# Shaping a minibinder interface against a HIT domain-containing protein

The target is a HIT domain-containing protein, and the sequence used here may be just one domain of it. The site spans two helices and their neighbouring loops, with a mix of aromatic, aliphatic and polar side chains.

Target sequence: MSQKLYENDYFYIEKENALIPWVKIFTQKPYKELSDCDSVTQEVLLKAMLVVEETMRFYYNPKKINIAMFGNYIPHLHIHVMARFEEDSHFPESMWGIKQRESNLHLPSFDNFVTILHDKLRS

Starting minibinder, 69 residues: GVKVTLKDENGKEVEGTYTAKELRELPKKFKSKKELVDYKDGLAEAYKVADEEGKKVLMEALKASNKVR

In silico complex, binder last:
Amino acid sequence: MSQKLYENDYFYIEKENALIPWVKIFTQKPYKELSDCDSVTQEVLLKAMLVVEETMRFYYNPKKINIAMFGNYIPHLHIHVMARFEEDSHFPESMWGIKQRESNLHLPSFDNFVTILHDKLRS
Amino acid sequence: GVKVTLKDENGKEVEGTYTAKELRELPKKFKSKKELVDYKDGLAEAYKVADEEGKKVLMEALKASNKVR
């Protein structure tokens, strides 16, 4: 069951079910493109994206962060933020590419990541 | 100091009070990825209940742990 990890008047965040840390940030209103957003929503959304990225970097110390926006299946604007590791299942391919290996990542708890994330998003 | 509960070598949780320097130095002793993962979780648990000064100390410790191999 997909649950909102965080929400405010402008966006909400959902966890993607995966072995890597991966979230999706959706605008509350069903905008199609980033440039459709009013200036406040656009600013708040992009700041949230950076907070998520920064928190993942501090907590998980990944090889790289991947950020992507698609919308071909779900046109409601959303941003993927993923912590990538050399030993993850797809590295160096995108998570939508060809699986490269079986992966068993040893990561600190996602619930604790969410706790830190909440505190940073509220400030 | 900041109260942090950390796992000992047997996996038992032990609460302690640590200075910023002590937290920064602890990861240098770790022998495994598991110890570092457990340490980060311990810092994050402490973060949930820390005051603002404690949160600053814990965040700096978390950042410093990323520099240890």
């Amino acid at each position: 069951m997909s649950q909102k990890l965080y929400e405010n008047d402008y966006f909400y965040i959902e966890k993607e079910n995966a072995l890597i840390p991966w979230v999706k940030i959706f605008t509350q209103k069903p905008y199609k493109e980033l440039s459709d957003c009013d200036s406040v929503t656009q600013e708040v959304l992009l700041k949230a994206m950076l907070v998520v990225e920064e928190t993942m970097r501090f907590y998980y110390n990944p090889k790289k962060i991947n950020i992507a926006m698609f919308g071909n299946y779900i046109p409601h604007l959303h941003i993927h933020v993923m912590a990538r590791f050399e030993e993850d299942s797809h590295f160096p391919e995108s998570m939508w590419g060809i699986k490269q290996r079986e992966s068993n990542l040893h990561l600190p708890s996602f619930d604790n990541f969410v706790t830190i994330l909440h505190d940073k998003l509220r400030s | 100091g900041v109260k942090v509960t950390l796992k000992d070598e047997n996996g038992k949780e032990v609460e302690g009070t640590y200075t910023a320097k002590e937290l920064r130095e602890l990861p240098k002793k770790f022998k495994s990825k598991k110890e570092l993962v457990d340490y980060k979780d311990g810092l994050a648990e402490a973060y949930k209940v820390a005051d603002e000064e404690g949160k600053k100390v814990l965040m700096e410790a978390l950042k410093a742990s990323n520099k240890v191999r």

All structures are models, and computation rather than experiment decides whether a substitution strengthens binding, weakens it or leaves it alone. Each trial modifies the best design so far, the incumbent, and is compared with it. Target residues are always labelled as such; the rest belong to the binder.

## The middle of helix 2

Ala44→Met comes out far behind the starting design in the prediction. Ala44, on the binder's second helix, rests its methyl group against target Asn112. The methionine variant cannot be placed reliably on the target, so its contacts are unknown, but a long side chain probably lacks room here.

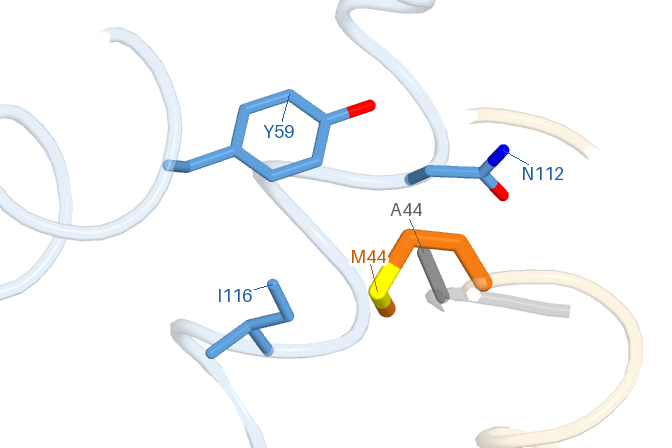
Ala44→Met near target Tyr59, Asn112 and Ile116, with the old side chain in gray, the new one in orange and target residues in blue. Dashes in these pictures mark polar contacts in a single prediction; the text counts only contacts that most of the models share.

Tyr47→His falls behind in the prediction. The tyrosine lies against target Ile116 and Asp119 and hydrogen bonds to that aspartate. No dependable binding mode emerges with histidine, whose shorter, more polar side chain may be unable to do both jobs.

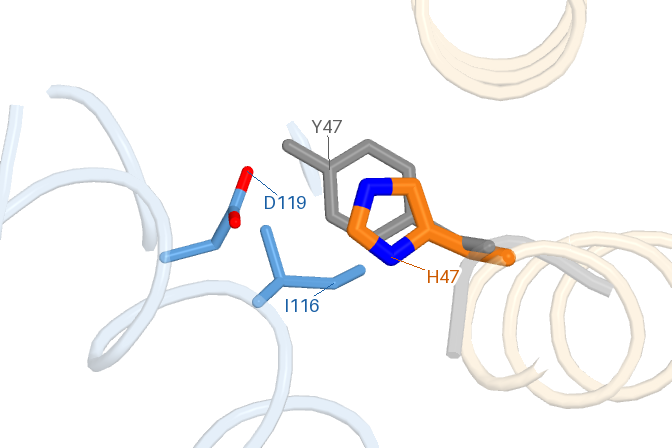
Tyr47→His beside target Ile116 and Asp119.

With Ala44→Tyr, the prediction puts the design far behind. Where alanine fits against target Asn112, tyrosine leaves the whole complex uncertain. As with methionine, crowding is the likely cause.

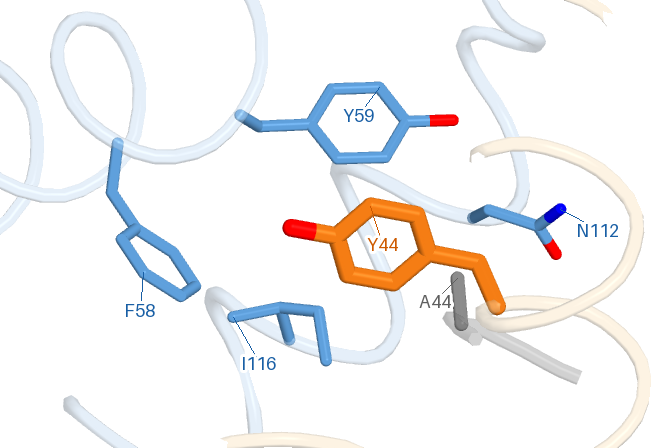
Ala44→Tyr among target Phe58, Tyr59, Asn112 and Ile116.

## Where helix 2 meets the loop around target Pro108

Asp41→Phe lands far behind in the prediction. The aspartate hydrogen bonds to target Tyr59, Asn112 and the backbone of Ser109, while nestling against target Pro108 and Ser109. Phenylalanine adds bulk and cannot accept those bonds, which may be why no convincing complex is found.

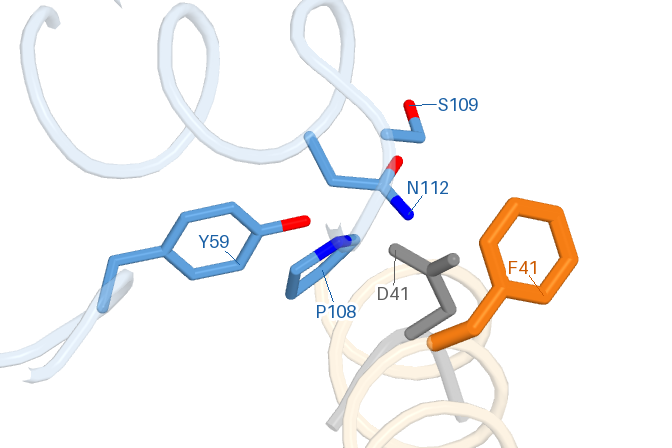
Asp41→Phe with target Tyr59, Pro108, Ser109 and Asn112.

Asp41→Ser also comes out behind, though less severely. Its placement on the target is again unresolved. Serine is small and polar, so the loss suggests that this spot needs the reach or charge of a carboxylate.

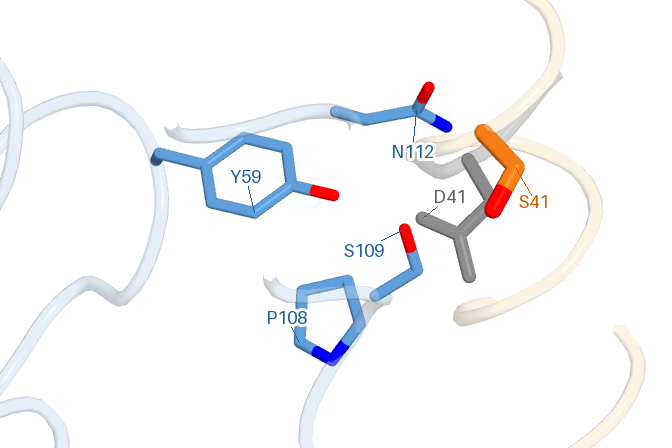
Asp41→Ser facing target Tyr59, Pro108, Ser109 and Asn112.

Lys40→Pro comes out ahead in the prediction and becomes the incumbent. Lysine hydrogen bonds to the backbone of target Tyr59 and leans on target Pro108. Proline gives up the bond and sits against both residues, suggesting that compact, nonpolar contact suits this patch, even from a residue that usually strains helices.

Other contacts shift too. Asp41 adds a hydrogen bond to target Ser109, Ala44 reaches target Ile116, and Val37 eases off target Pro108. Asn66 moves its hydrogen bond from the backbone of target Phe58 to that of target Arg57.

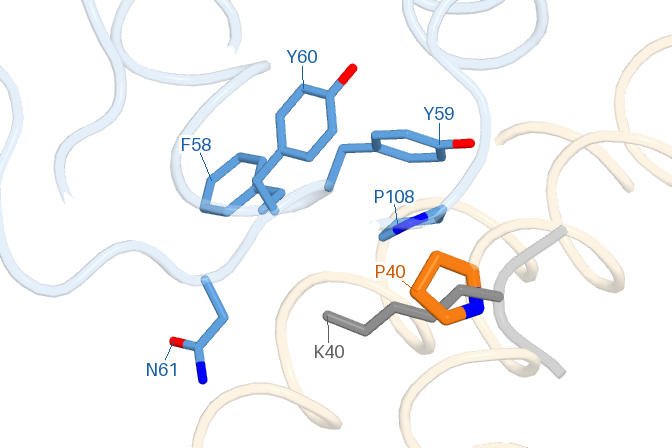
Lys40→Pro with target Phe58, Tyr59, Tyr60, Asn61 and Pro108.

Val37→Glu draws about level in the prediction, so the incumbent keeps valine. Valine only grazes target His106 and Pro108, and glutamate just brushes the histidine. The newly gained contacts of Asp41 and Ala44 disappear at no evident cost. Position 37 seems peripheral enough to tolerate a charge.

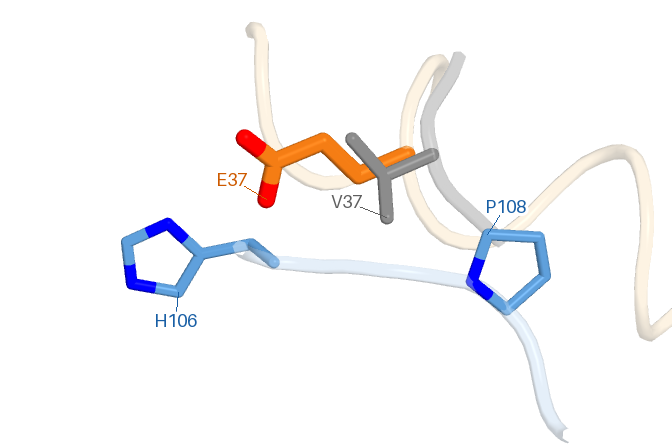
Val37→Glu next to target His106 and Pro108.

## Helix 3, the tail and the polar contacts

Val37→Leu/Leu62→Lys/Asn66→Tyr ends up far behind in the prediction. Leu37 finds no lasting partner. On helix 3, Leu62 touches target Phe58 and Tyr59, whereas lysine keeps only the phenylalanine. Tyr66 leaves target Asn61, lies along target Arg57 and hydrogen bonds to the backbone of target Arg57 and Phe58.

Meanwhile, Asp41 loses its hold on target Pro108 and Ser109, and Glu52 approaches the like charge of target Asp119. Placing lysine against an aromatic patch is a plausible cost, but the three substitutions cannot be judged separately.

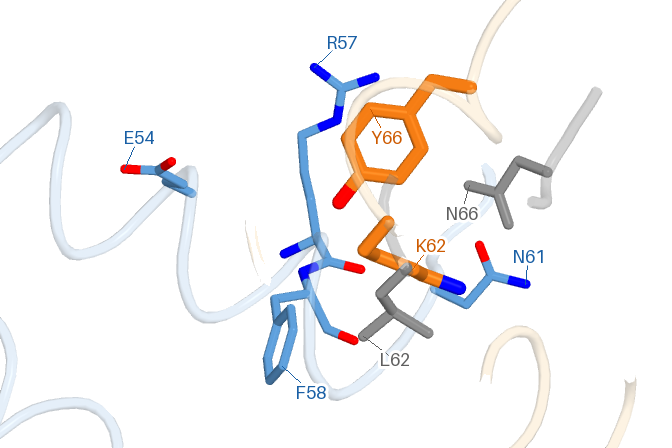
Asn66→Tyr and Leu62→Lys near target Glu54, Arg57, Phe58 and Asn61, with the old binder laid onto the new pose.

The prediction places Arg69→Gln far behind. Arg69, the binder's terminal residue, hydrogen bonds to the backbone of target Phe58 and Tyr59. It also rests on target Asn61 and bonds to it through its own backbone. Glutamine yields no trustworthy complex, so arginine's length and multiple hydrogen bond donors probably help fasten the tail.

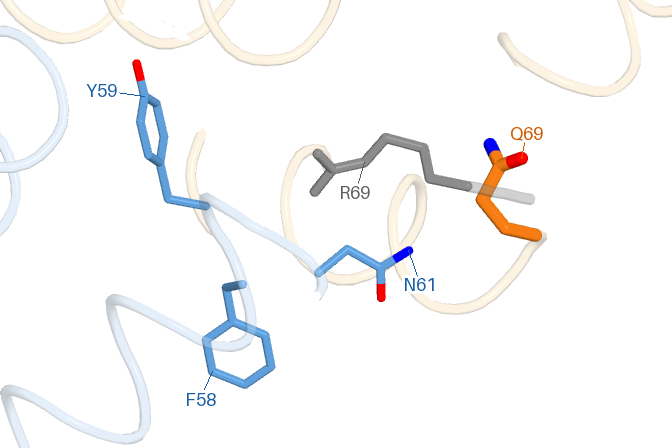
Arg69→Gln beside target Phe58, Tyr59 and Asn61.

Back on helix 2, Glu45→Lys comes out behind. Glutamate hydrogen bonds to target Asn112, which lysine hardly reaches. Lys48 also loses its bond to that asparagine, and Met59 parts from target Lys120. Glu45 may help position Lys48, a helical turn away, where a second positive charge would repel it.

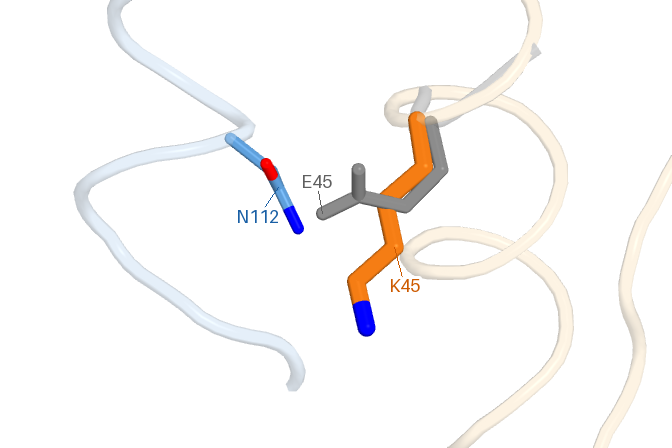
Glu45→Lys next to target Asn112.

## Packing around target Phe58, Tyr59 and Asn112

Pro40→Val/Gly42→Ser/Asn66→Thr moves ahead in the prediction, and all three substitutions are carried forward. Val40 keeps proline's contacts with target Tyr59 and Pro108, while position 42 has no consistent target contact before or after. Thr66 trades the bond to the backbone of target Arg57 for contact with target Phe58, and stays against target Asn61.

Val37 regains target Pro108 and Met59 settles on target Phe58, although Leu62 leaves target Tyr59. The gain could reflect better nonpolar packing or a steadier helix without proline and glycine; no single substitution can be credited.

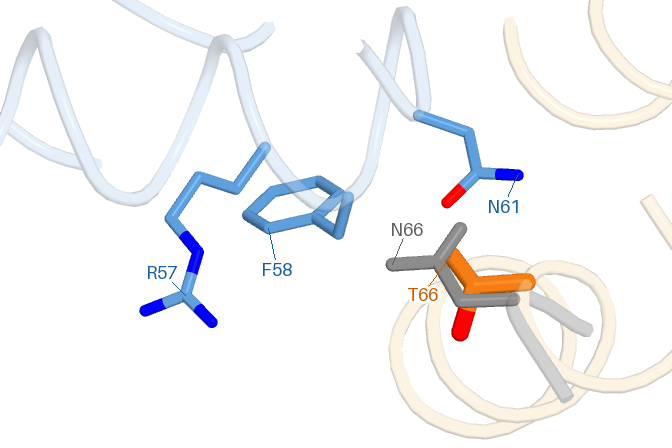
Asn66→Thr with target Arg57, Phe58 and Asn61.

Ala44→Gly comes out ahead in the prediction and joins the incumbent. Without the methyl group, position 44 only skims target Asn112. Tyr47 now reaches target Thr115 and Met59 reaches target Ile116, while Asp41 loses its bond to target Tyr59 and Lys48 leaves target Thr115. Glycine usually costs helix stability, but here it may let the binder sit closer, which fits the methionine and tyrosine results.

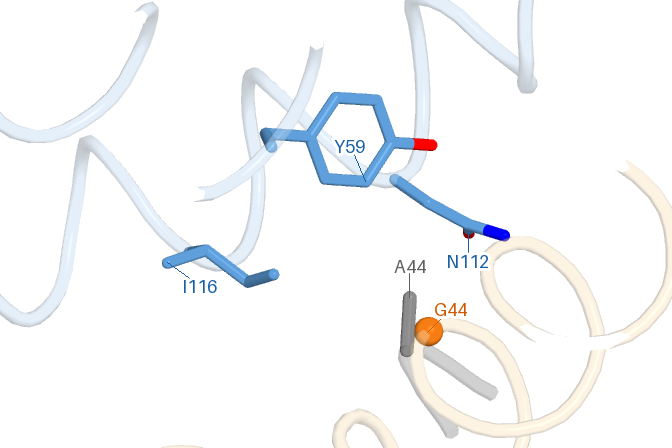
Ala44→Gly opposite target Tyr59, Asn112 and Ile116.

Thr66→His drops behind in the prediction. Histidine touches target Phe58 and Asn61 just as threonine does, but Arg69 loses its hydrogen bonds to target Phe58, Tyr59 and Asn61. The larger ring probably displaces the tail, and new packing elsewhere, such as Val37 on target Leu107, does not compensate.

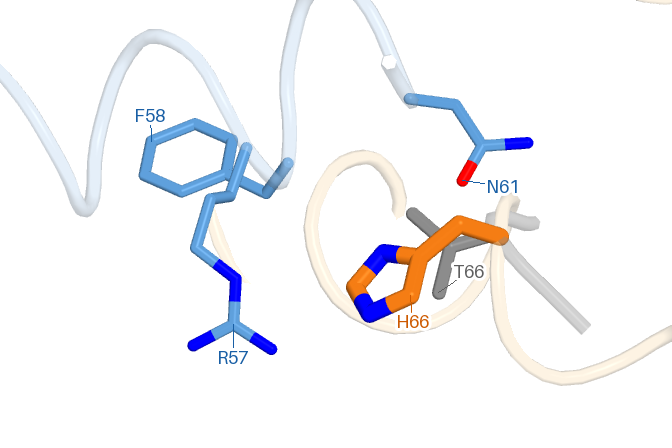
Thr66→His beside target Arg57, Phe58 and Asn61.

Gly44→Leu leaves the design far behind in the prediction. Glycine scarcely meets target Asn112, yet with leucine the binder has no well-defined position on the target. A residue with little contact can evidently still matter, most likely because it leaves room for the target's helix.

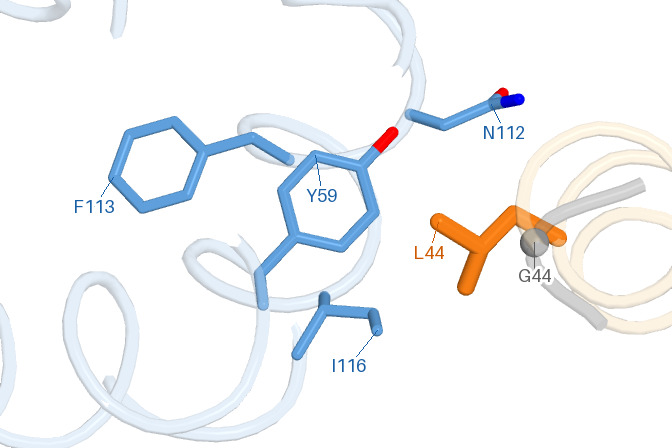
Gly44→Leu among target Tyr59, Asn112, Phe113 and Ile116.

Leu62→His comes out far behind. Leucine lies on target Phe58, and histidine contacts both that ring and target Tyr59. However, Thr66 loses target Phe58, and the Arg69 backbone loses its bond to target Asn61. The contacts alone do not explain so large a drop. Burying a polar ring in a hydrophobic patch may be the cost, consistent with the earlier trial containing Lys62.

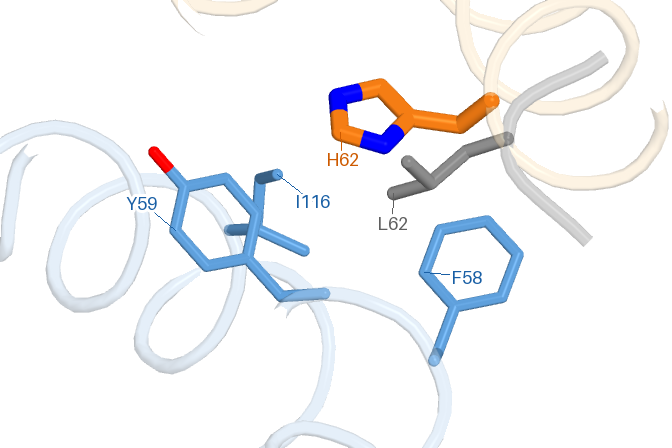
Leu62→His against target Phe58, Tyr59 and Ile116.

For Val40→Ser, the prediction is behind the incumbent. Serine still touches target Tyr59 and Pro108 and adds a hydrogen bond to the tyrosine's backbone, like the original lysine. Asp41 recovers its bond to target Tyr59, but Tyr47 loses target Thr115 and Arg69 its bond to target Phe58. Both polar residues tried here lose to a nonpolar one, suggesting that hydrophobic fit is worth more than that backbone bond.

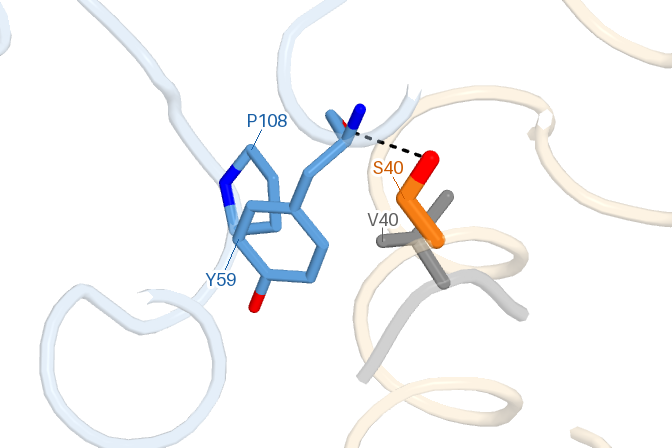
Val40→Ser with target Tyr59 and Pro108.

## The lysines along the rim

Lys48→Gly/Lys55→Glu/Lys63→Phe falls far behind in the prediction. In the incumbent, Lys48 hydrogen bonds to target Asn112, Lys55 forms a salt bridge with target Asp119, and Lys63 lies on target Phe58 near the like charge of target Lys120. The variant cannot be modelled on the target with confidence. Phe63 might relieve a repulsion, but Gly48 removes a bonding side chain and Glu55 would set acid against acid. Their individual effects remain unknown.

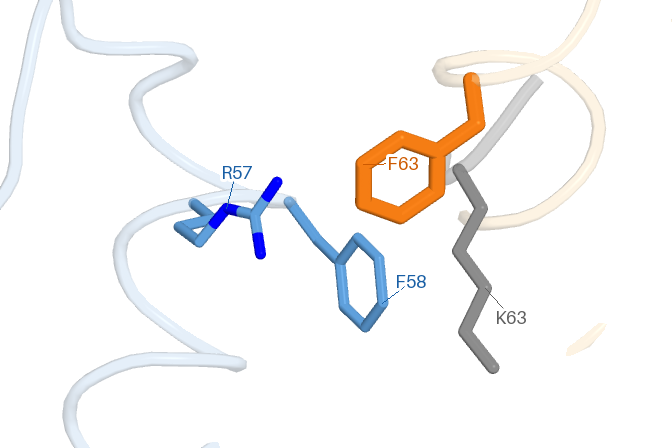
Lys63→Phe near target Arg57 and Phe58, with the variant laid onto the earlier design's pose.

## The interface as a whole

The best design carries Lys40→Val/Gly42→Ser/Ala44→Gly/Asn66→Thr and comes out far ahead of the start, with a confidently predicted interface.

Final sequence: GVKVTLKDENGKEVEGTYTAKELRELPKKFKSKKELVDYVDSLGEAYKVADEEGKKVLMEALKASTKVR

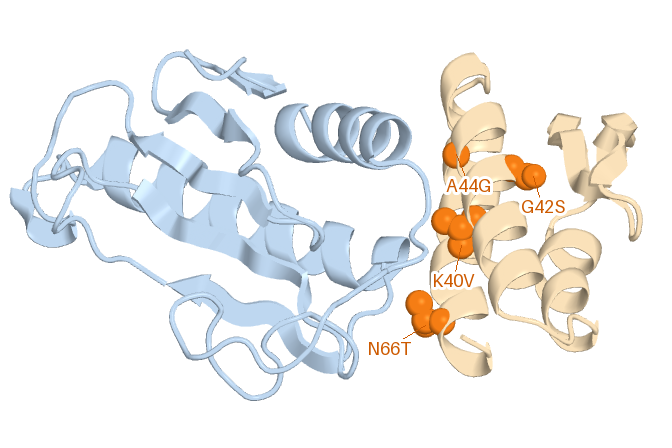
The final complex, with the target in pale blue, the binder in pale orange and side chains that differ from the start as orange spheres.

On helix 2, the predictions favor a compact nonpolar residue at 40 against target Tyr59 and Pro108, aspartate at 41 for the backbone of target Ser109, and glycine at 44. They also favor glutamate at 45 for target Asn112 and tyrosine at 47 for target Ile116 and Asp119. Around target Phe58 and Asn61, they prefer leucine at 62, a small residue such as threonine at 66, and arginine at 69 to bond with the target backbone.

Lys33, which pairs with target Glu87, and Met59 are untested, while Lys48 and Lys55 are changed only in combination, so keeping them is the cautious choice. The predictions argue against bulk at 44, polar side chains at 40 or 62, charge reversal at 45, and substitutions that dislodge Asp41 or Arg69, even when they add contacts elsewhere.